Antibody Fv designs against the tRNA-binding domain of the phenylalanine--tRNA ligase beta subunit

The target is the tRNA-binding domain of the phenylalanine--tRNA ligase beta subunit from Xanthomonas axonopodis pv. citri.

Target sequence: GESLGQVVVARIVEAVRHPEADRLQVCSVDAGQGELMQIVCGAPNARAGLVAPLALVGAKIGELTITAAKLRGVASNGMLCSAKELGLDSDASGLFELPDDAPVGQALA

Starting design, numbered sequentially along each chain: VH: QVQLQESGPGLVKPSETLSLTCTVSGFSFKNNVWHWVRQAPGKGLEWLGVIKATGIAEYNTPFTSRLTISVDTSKNQFSLKLSSVTAADTAVYYCARSMESALDHWGQGTLVTVSS VL: EIVLTQSPDFQSVTPKEKVTITCRASQSVGKLLHWYQQKPDQSPKLLIKHATTLESGIPSRFSGSGSGTDFTLTINSLEAEDAATYYCQQSDSTPRTFGQGTKLEIK

Backbone model:
Amino acid sequence: GESLGQVVVARIVEAVRHPEADRLQVCSVDAGQGELMQIVCGAPNARAGLVAPLALVGAKIGELTITAAKLRGVASNGMLCSAKELGLDSDASGLFELPDDAPVGQALA
Amino acid sequence: QVQLQESGPGLVKPSETLSLTCTVSGFSFKNNVWHWVRQAPGKGLEWLGVIKATGIAEYNTPFTSRLTISVDTSKNQFSLKLSSVTAADTAVYYCARSMESALDHWGQGTLVTVSS
Amino acid sequence: EIVLTQSPDFQSVTPKEKVTITCRASQSVGKLLHWYQQKPDQSPKLLIKHATTLESGIPSRFSGSGSGTDFTLTINSLEAEDAATYYCQQSDSTPRTFGQGTKLEIK
């Protein structure tokens, strides 16, 4: 539906350790939006080169509406998703890994 | 043409602050991630730190008390300040860009000598 | 900190021969291992990213292999312009680290 149309294929271009939280990374993410997006992420498999679903600001994931937020003082402008968050499976152990050649910017719906 | 160009004084006195600026052209400054790397004469490469255009930085552990990396997005510049320098800080200093964490573009490097 | 140990430190090589340089990481870095070439008085140049991916514009005689802790850079038919120092670099863990370098000279 419309909520999945706000979830797009994205690539993590770079990840830098969060200055205030050792278990978080500050990712630079290409989601086909013209500029890299800053996304704070705690998933253990988040890494440069990974293709994963990104919920854009305004996307509804379950009862959660994604907003621009600060996490421990660092801006995050979307949410990288697990399979559980997308309702595809029960796995929430890390980000849902998409194929390396998935078309960045394309909606998952 | 993409260029990264280091600038700053080539000679710094012990105990003072080493200050360098990297000026970037040909890339979108906001869409890239920026690094400093140095190389002492006759030695290997040493990663110093990284900064995003948003100002989020990460530093190599021995430098966390002395090193500041900053950005000026209005000038397409990022900078390095290393305080309390000694002769051990004599090196060629490189700025670089990373893409998917690999350093694919490098400046030409600038030698900074720490000497009385 | 992840230590990258290259082998050999130095090698004198004959043109057209195959050259192999290894890089061993003190703990797994997955595929986040990159190779650089540095000629005297020049900046480093990226050769191989993510262990195996040849950077655009780099001759096909260069190749990379490995994952985890053991990585190899191969030059299949050495040319005179390949005389340089070669570095591996990991970007998996903070701080990002380089190997100590491998210097190749032409006999």

All structures and binding outcomes here are computed predictions, with no experiment behind them.

1. What does VH I56F, in CDR-H2, do to the starting design? Prediction: a large loss, so the start remains the running best. VH Ile56 rests against target Val26 and Val74, whereas the Phe56 design cannot be placed reliably. Both side chains are hydrophobic, so that property alone seems insufficient here.

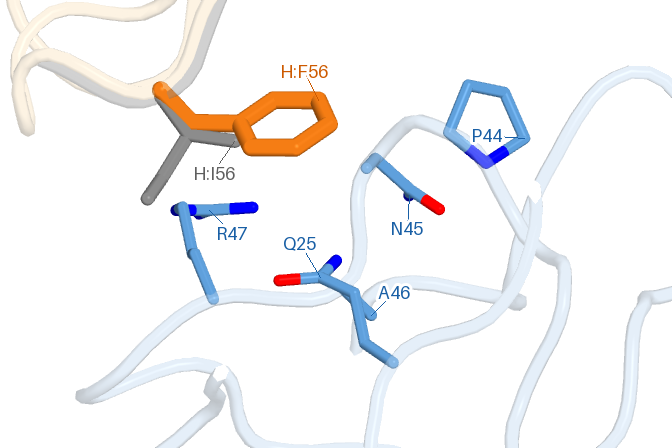
VH I56F near target Gln25, Pro44 and Arg47, with the old binder laid onto the new pose, the old side chain gray, the new one orange and target residues blue. Here and below, any dashes link polar atoms that lie close in one sampled model; the description keeps to bonds found in a majority of the models.

2. How do VH K52F and E58N in CDR-H2 fare with E100D in CDR-H3? Prediction: a large gain, and all three enter the running best. VH Lys52 touches target Val16, Val26 and Gln38 and hydrogen-bonds to Ser28. Phe52 lies across target Glu14, Val16, Val26, Cys27 and Ser28, a partly nonpolar strand surface that plausibly suits a ring. VH Asn58 keeps the bond to the target Arg17 backbone and adds packing, while VH Asp100 retains the salt bridge to target Arg11. Their separate shares are unknown.

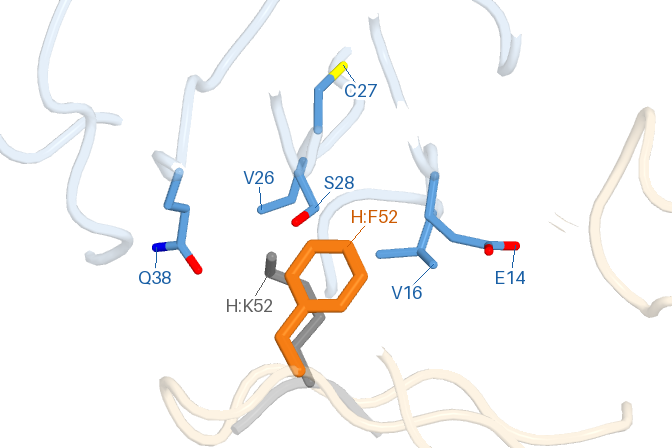
VH K52F with target Glu14, Val16, Val26 and Ser28.

3. What follows from VH N32D in CDR-H1 plus VH D100R? Prediction: the pair is expected to hurt and is dropped. VH Asp32 loses a faint contact with target Leu36, and VH Arg100 replaces the salt bridge to target Arg11 with a like-charge contact. Repulsion may contribute, though neither substitution is tested alone.

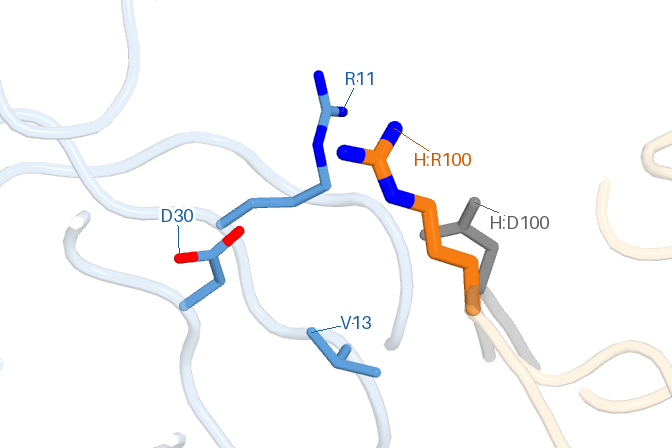
VH D100R with target Arg11, Val13 and Asp30.

4. How does VH F52V compare with the running best? Prediction: a loss, so Phe52 stays. VH Val52 only grazes target Ser28 and Gln38. Valine is nonpolar but probably too short to cover the strand surface beneath the ring.

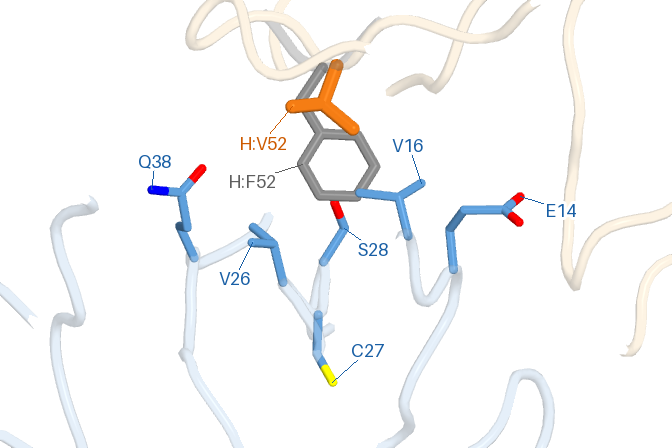
VH F52V with target Val16, Val26, Ser28 and Gln38.

5. What happens with VH V33S, V50M and S101Y, one in each VH CDR? Prediction: they are expected to hurt greatly, and none is kept. In the running best, VH Val33 sits against target Glu14, VH Val50 brushes target Val16, and VH Ser101 skims target Val13, Glu14 and Ala48. The new design has no dependable binding mode, leaving the cause unresolved.

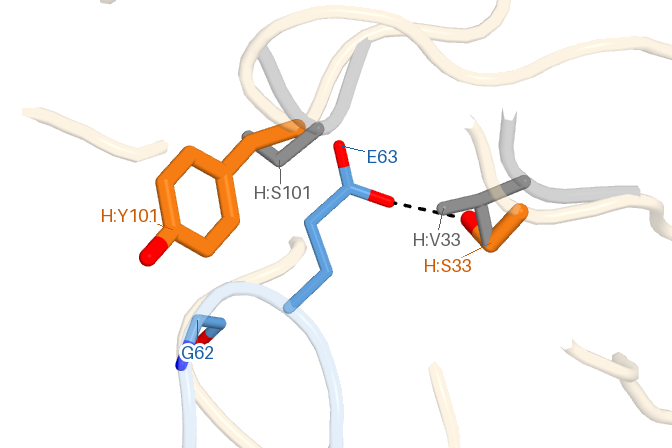
VH S101Y and V33S near target Gly62 and Glu63, with the old binder overlaid on the new pose.

6. What is the effect of VH N31F, H35G and T54Q, across CDR-H1 and CDR-H2? Prediction: a large loss, leaving the running best unchanged. VH Asn31 hydrogen-bonds to the backbone of target Gly34 and Leu36, VH Thr54 bonds to target Gln38, and VH His35 just reaches target Glu14. With all three replaced, placement becomes uncertain, perhaps because those polar contacts are disturbed.

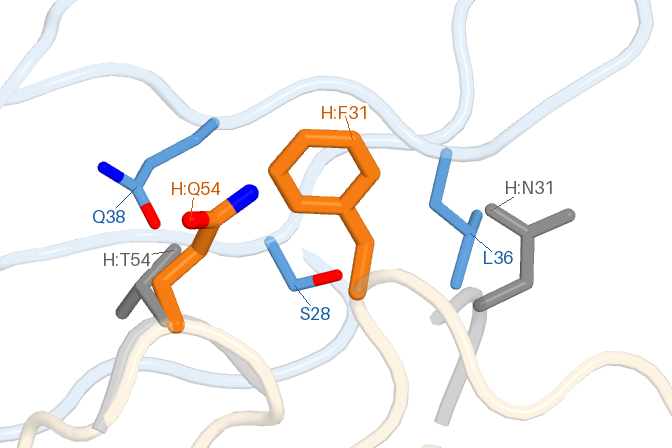
VH N31F and T54Q near target Ser28, Leu36 and Gln38, with the old binder overlaid on the new pose.

7. Do VH N31R and S101G help or hurt? Prediction: together they are expected to hurt and are set aside. VH Arg31 keeps Asn31's bond to target Gly34, loses the one to Leu36 and adds a salt bridge to target Asp30. VH Gly101 makes the same faint contacts as serine. Packing against target Arg17 and Ala48 is lost elsewhere, which may outweigh the additions.

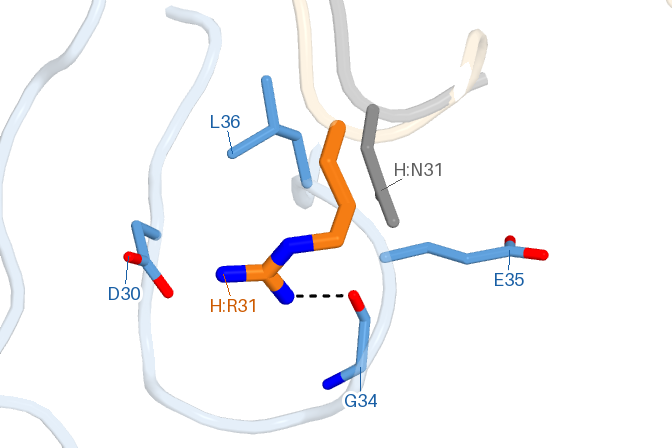
VH N31R with target Asp30, Gly34, Glu35 and Leu36.

8. What does VH V33Y do in CDR-H1? Prediction: a large loss, so Val33 stays. VH Val33 fits against target Glu14, but tyrosine yields no trustworthy model of the complex. The position may lack room for a large ring.

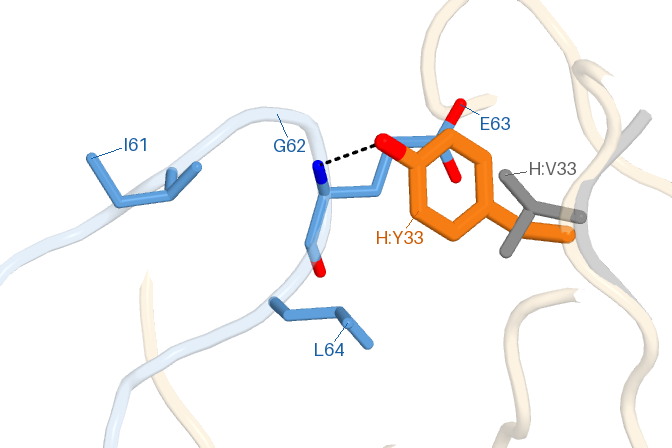
VH V33Y near target Ile61 to Leu64, with the old binder overlaid on the new pose.

9. How does VH A102P, in CDR-H3, fare? Prediction: it is expected to hurt and is not kept. Neither residue contacts the target consistently. However, VH Ser98 loses its hydrogen bond to target Glu14, and VH Asn58 lets go of target Arg17. Proline restricts the backbone and may reshape the loop, shifting contacts elsewhere.

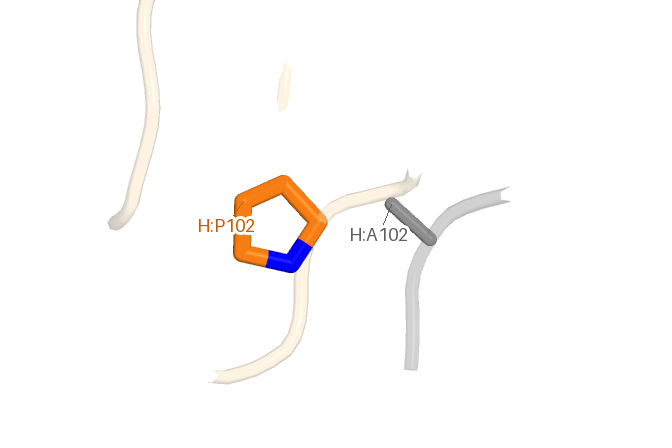
VH A102P, with no target residue close enough to draw.

10. What comes of VL G30R, in CDR-L1? Prediction: a slight gain, which joins the running best. VL Gly30 has no lasting target contact, while Arg30 lies against Arg47 in a target loop. The added packing may narrowly offset the cost of bringing two positive charges together.

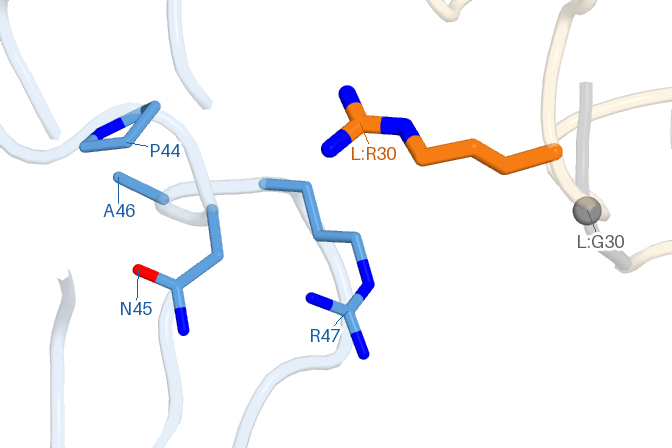
VL G30R with target Pro44 to Arg47.

11. Where do VH V33T, F52L and S101G leave the design? Prediction: at a large loss, and none is carried forward. In the running best, VH Val33 meets target Glu14, VH Phe52 covers the strand surface, and VH Ser101 now shares a backbone hydrogen bond with target Val13. The new design finds no reliable placement, so these modest changes may add up, or one may dominate.

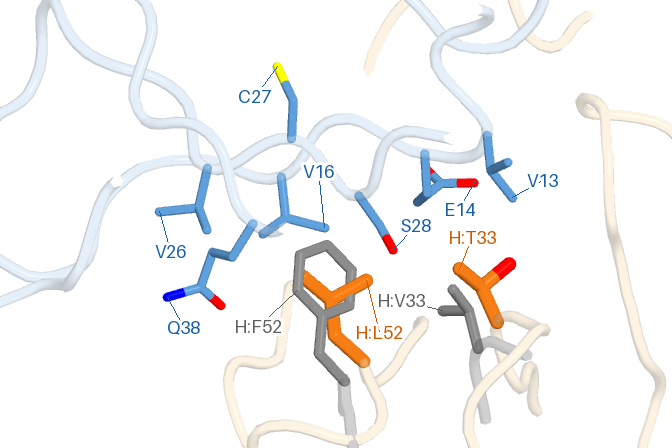
VH F52L and V33T with target Glu14, Val16, Val26 and Ser28.

12. What about VH F52H and D100Q with VL R30E? Prediction: the set is expected to hurt badly and is discarded. It alters the VH Phe52 ring, VH Asp100, now backbone-bonded to target Val13, and VL Arg30 beside target Arg47. Glutamate might seem a natural partner for that arginine, but the modelled complex is too uncertain to show a pairing or assign blame.

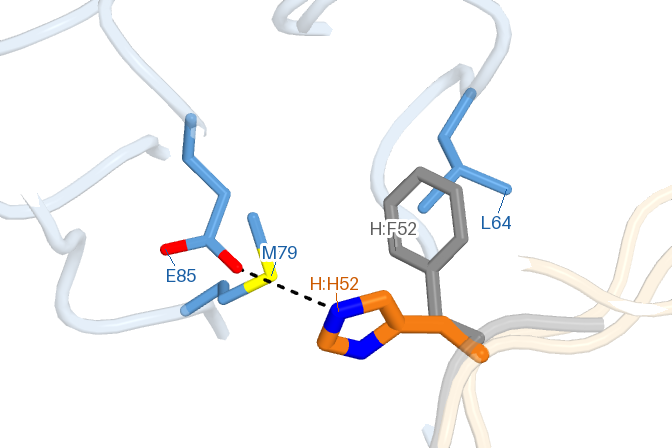
VH F52H near target Leu64, Met79 and Glu85, with the old binder overlaid on the new pose.

13. How does VH K30Y, in CDR-H1, compare? Prediction: a large loss, so Lys30 stays. VH Lys30 only brushes target Glu35 and Leu36, while Tyr30 packs against the first and forms a backbone bond with the second. Elsewhere, VH Asn58 and VL Arg96 lose their bonds to the backbone of target Arg17 and Ala15, respectively. The local contacts may come at the expense of overall fit.

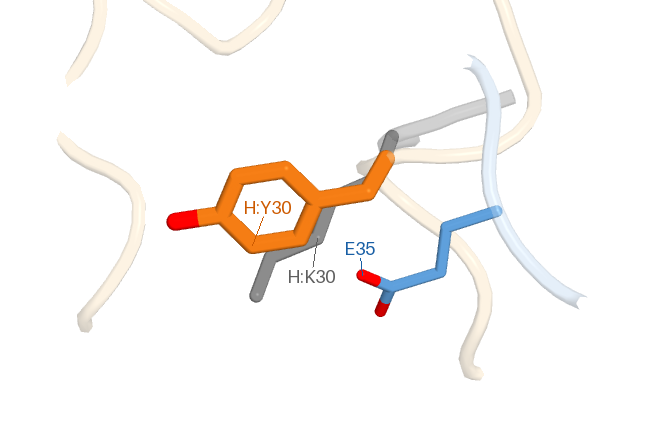
VH K30Y with target Glu35.

14. What results from VH V50Y and N58V with VL R96W, in CDR-L3? Prediction: a large loss, and the running best stands. VL Arg96 forms a salt bridge with target Glu14 and bonds to the Ala15 backbone, and VH Asn58 bonds to target Arg17. Tryptophan lacks the charge, valine lacks the polar group, and VH Tyr50 adds bulk near target Val16. Any could explain why no convincing complex emerges.

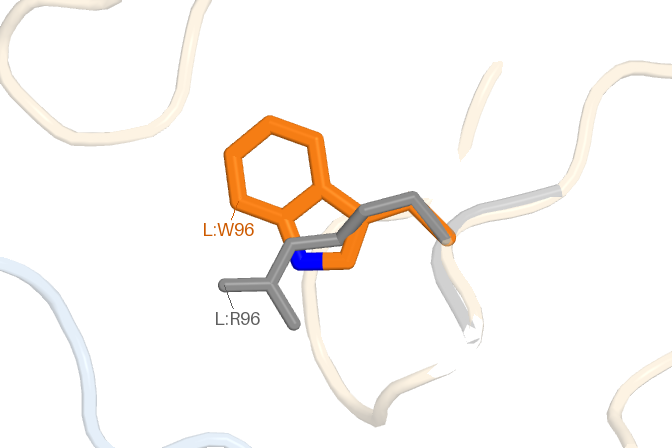
VL R96W, with the old binder overlaid on the new pose and no target residue close enough to draw.

15. What does VH S101G do alone? Prediction: it is expected to hurt, so Ser101 remains. The backbone bond to target Val13 gives way to glancing contacts with Val13, Glu14 and Ala48, although VH His35 gains a bond to target Glu14. Glycine's flexibility may leave CDR-H3 less well positioned.

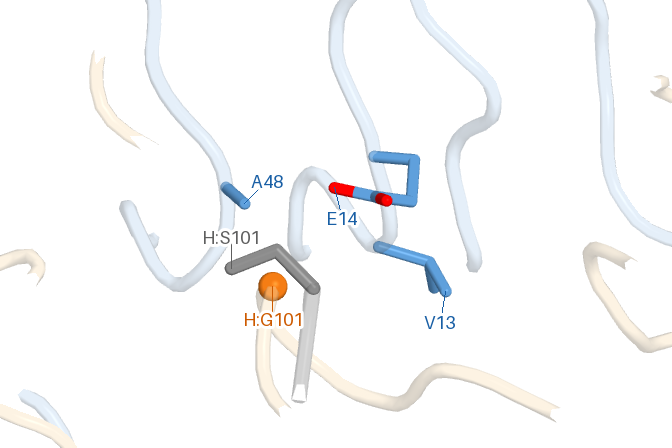
VH S101G with target Val13, Glu14 and Ala48.

16. What is the effect of VH I56Y? Prediction: a gain, making a new running best. VH Tyr56 keeps isoleucine's contacts with target Val26 and Val74, reaches Val16 and Pro19, and hydrogen-bonds to the target Arg17 backbone. VH Lys30 also gains a salt bridge to target Glu35. Given the predicted loss with phenylalanine in design 1, the hydroxyl may be decisive, though the surrounding binder residues also differ.

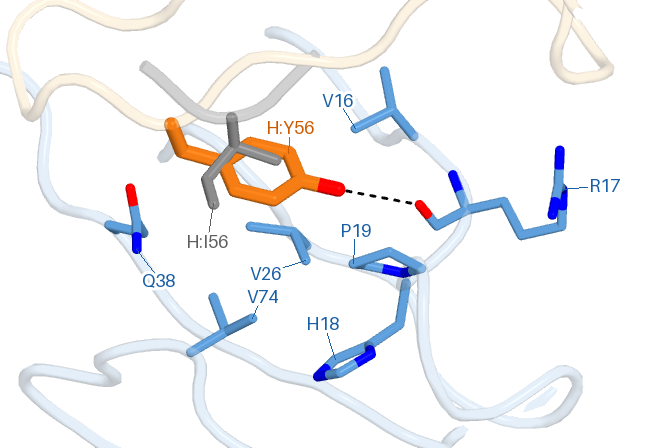
VH I56Y with target Val16, Arg17, Pro19, Val26 and Val74.

17. How do VH T54S, D100E and S101G fare together? Prediction: a loss, and none is retained. VH Ser54 preserves threonine's contacts with target Gln38. VH Glu100 forms a salt bridge with target Arg11, which Asp100 now only skims. VH Gly101 bonds to target Glu14 instead of Val13. Design 15 makes glycine a plausible cause, and the salt bridge does not rescue the combination.

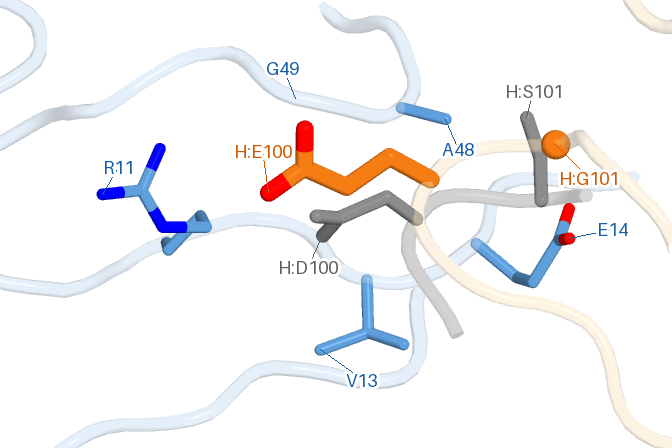
VH D100E and S101G with target Arg11, Val13, Glu14 and Gly49.

18. What follows from VH N31R with D100I? Prediction: the pair is expected to help and joins the running best. VH Arg31 rests on target Gly34, giving up Asn31's bonds to the backbone of target Gly34 and Glu35. VH Ile100 packs against target Arg11 and Ala48, which aspartate hardly reaches. Nonpolar contact with alanine and the arginine's hydrocarbon stem may be useful, but neither substitution is isolated.

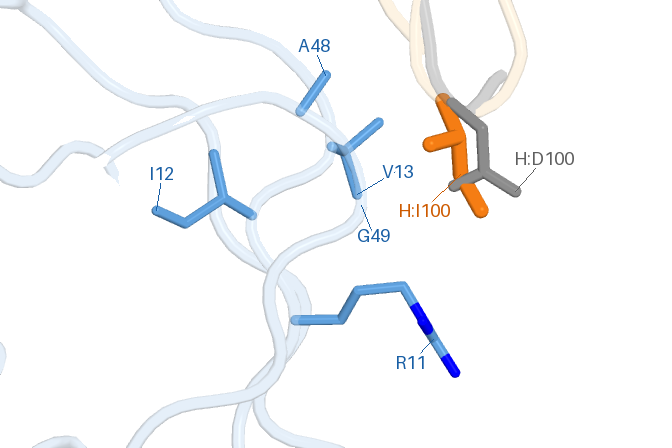
VH D100I with target Arg11, Val13 and Ala48.

Design 18 is the overall best, with a confidently modelled interface and a large predicted gain over the start. It carries VH N31R, K52F, I56Y, E58N and E100I, plus VL G30R.

Final sequence: VH: QVQLQESGPGLVKPSETLSLTCTVSGFSFKRNVWHWVRQAPGKGLEWLGVIFATGYANYNTPFTSRLTISVDTSKNQFSLKLSSVTAADTAVYYCARSMISALDHWGQGTLVTVSS VL: EIVLTQSPDFQSVTPKEKVTITCRASQSVRKLLHWYQQKPDQSPKLLIKHATTLESGIPSRFSGSGSGTDFTLTINSLEAEDAATYYCQQSDSTPRTFGQGTKLEIK

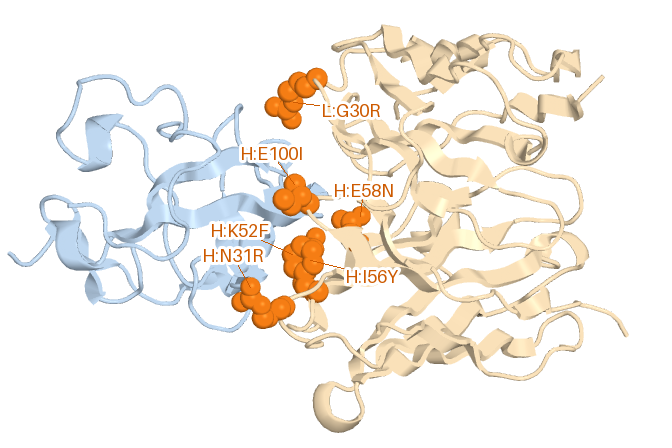
The whole final complex, with the target pale blue, the binder pale orange and side chains that differ from the start as orange spheres.

The predictions favor an aromatic CDR-H2 over the target surface around Val16 and Val26: phenylalanine at VH 52 for broad packing, and tyrosine at VH 56 for packing plus a bond to the target backbone. Polar partners complete the site, with VH Asn58 and VL Thr94 at target Arg17, VH Thr54 at target Gln38, VH Lys30 at target Glu35, and VL Arg96 and VH Ser98 at target Glu14. Compact valine suits VH 33, and serine suits VH 101. VH Arg31 and Ile100 are favored as a pair, so a salt bridge to target Arg11 appears dispensable, while VL Arg30 offers only a slight predicted gain.

The predictions disfavor tyrosine at VH 30 or 33, valine at VH 52, glycine at VH 101, proline at VH 102 and, at least in the starting design, phenylalanine at VH 56. Added contacts seem most useful when the existing bonds to target Val13, Glu14, Ala15 and Arg17 are preserved or replaced nearby.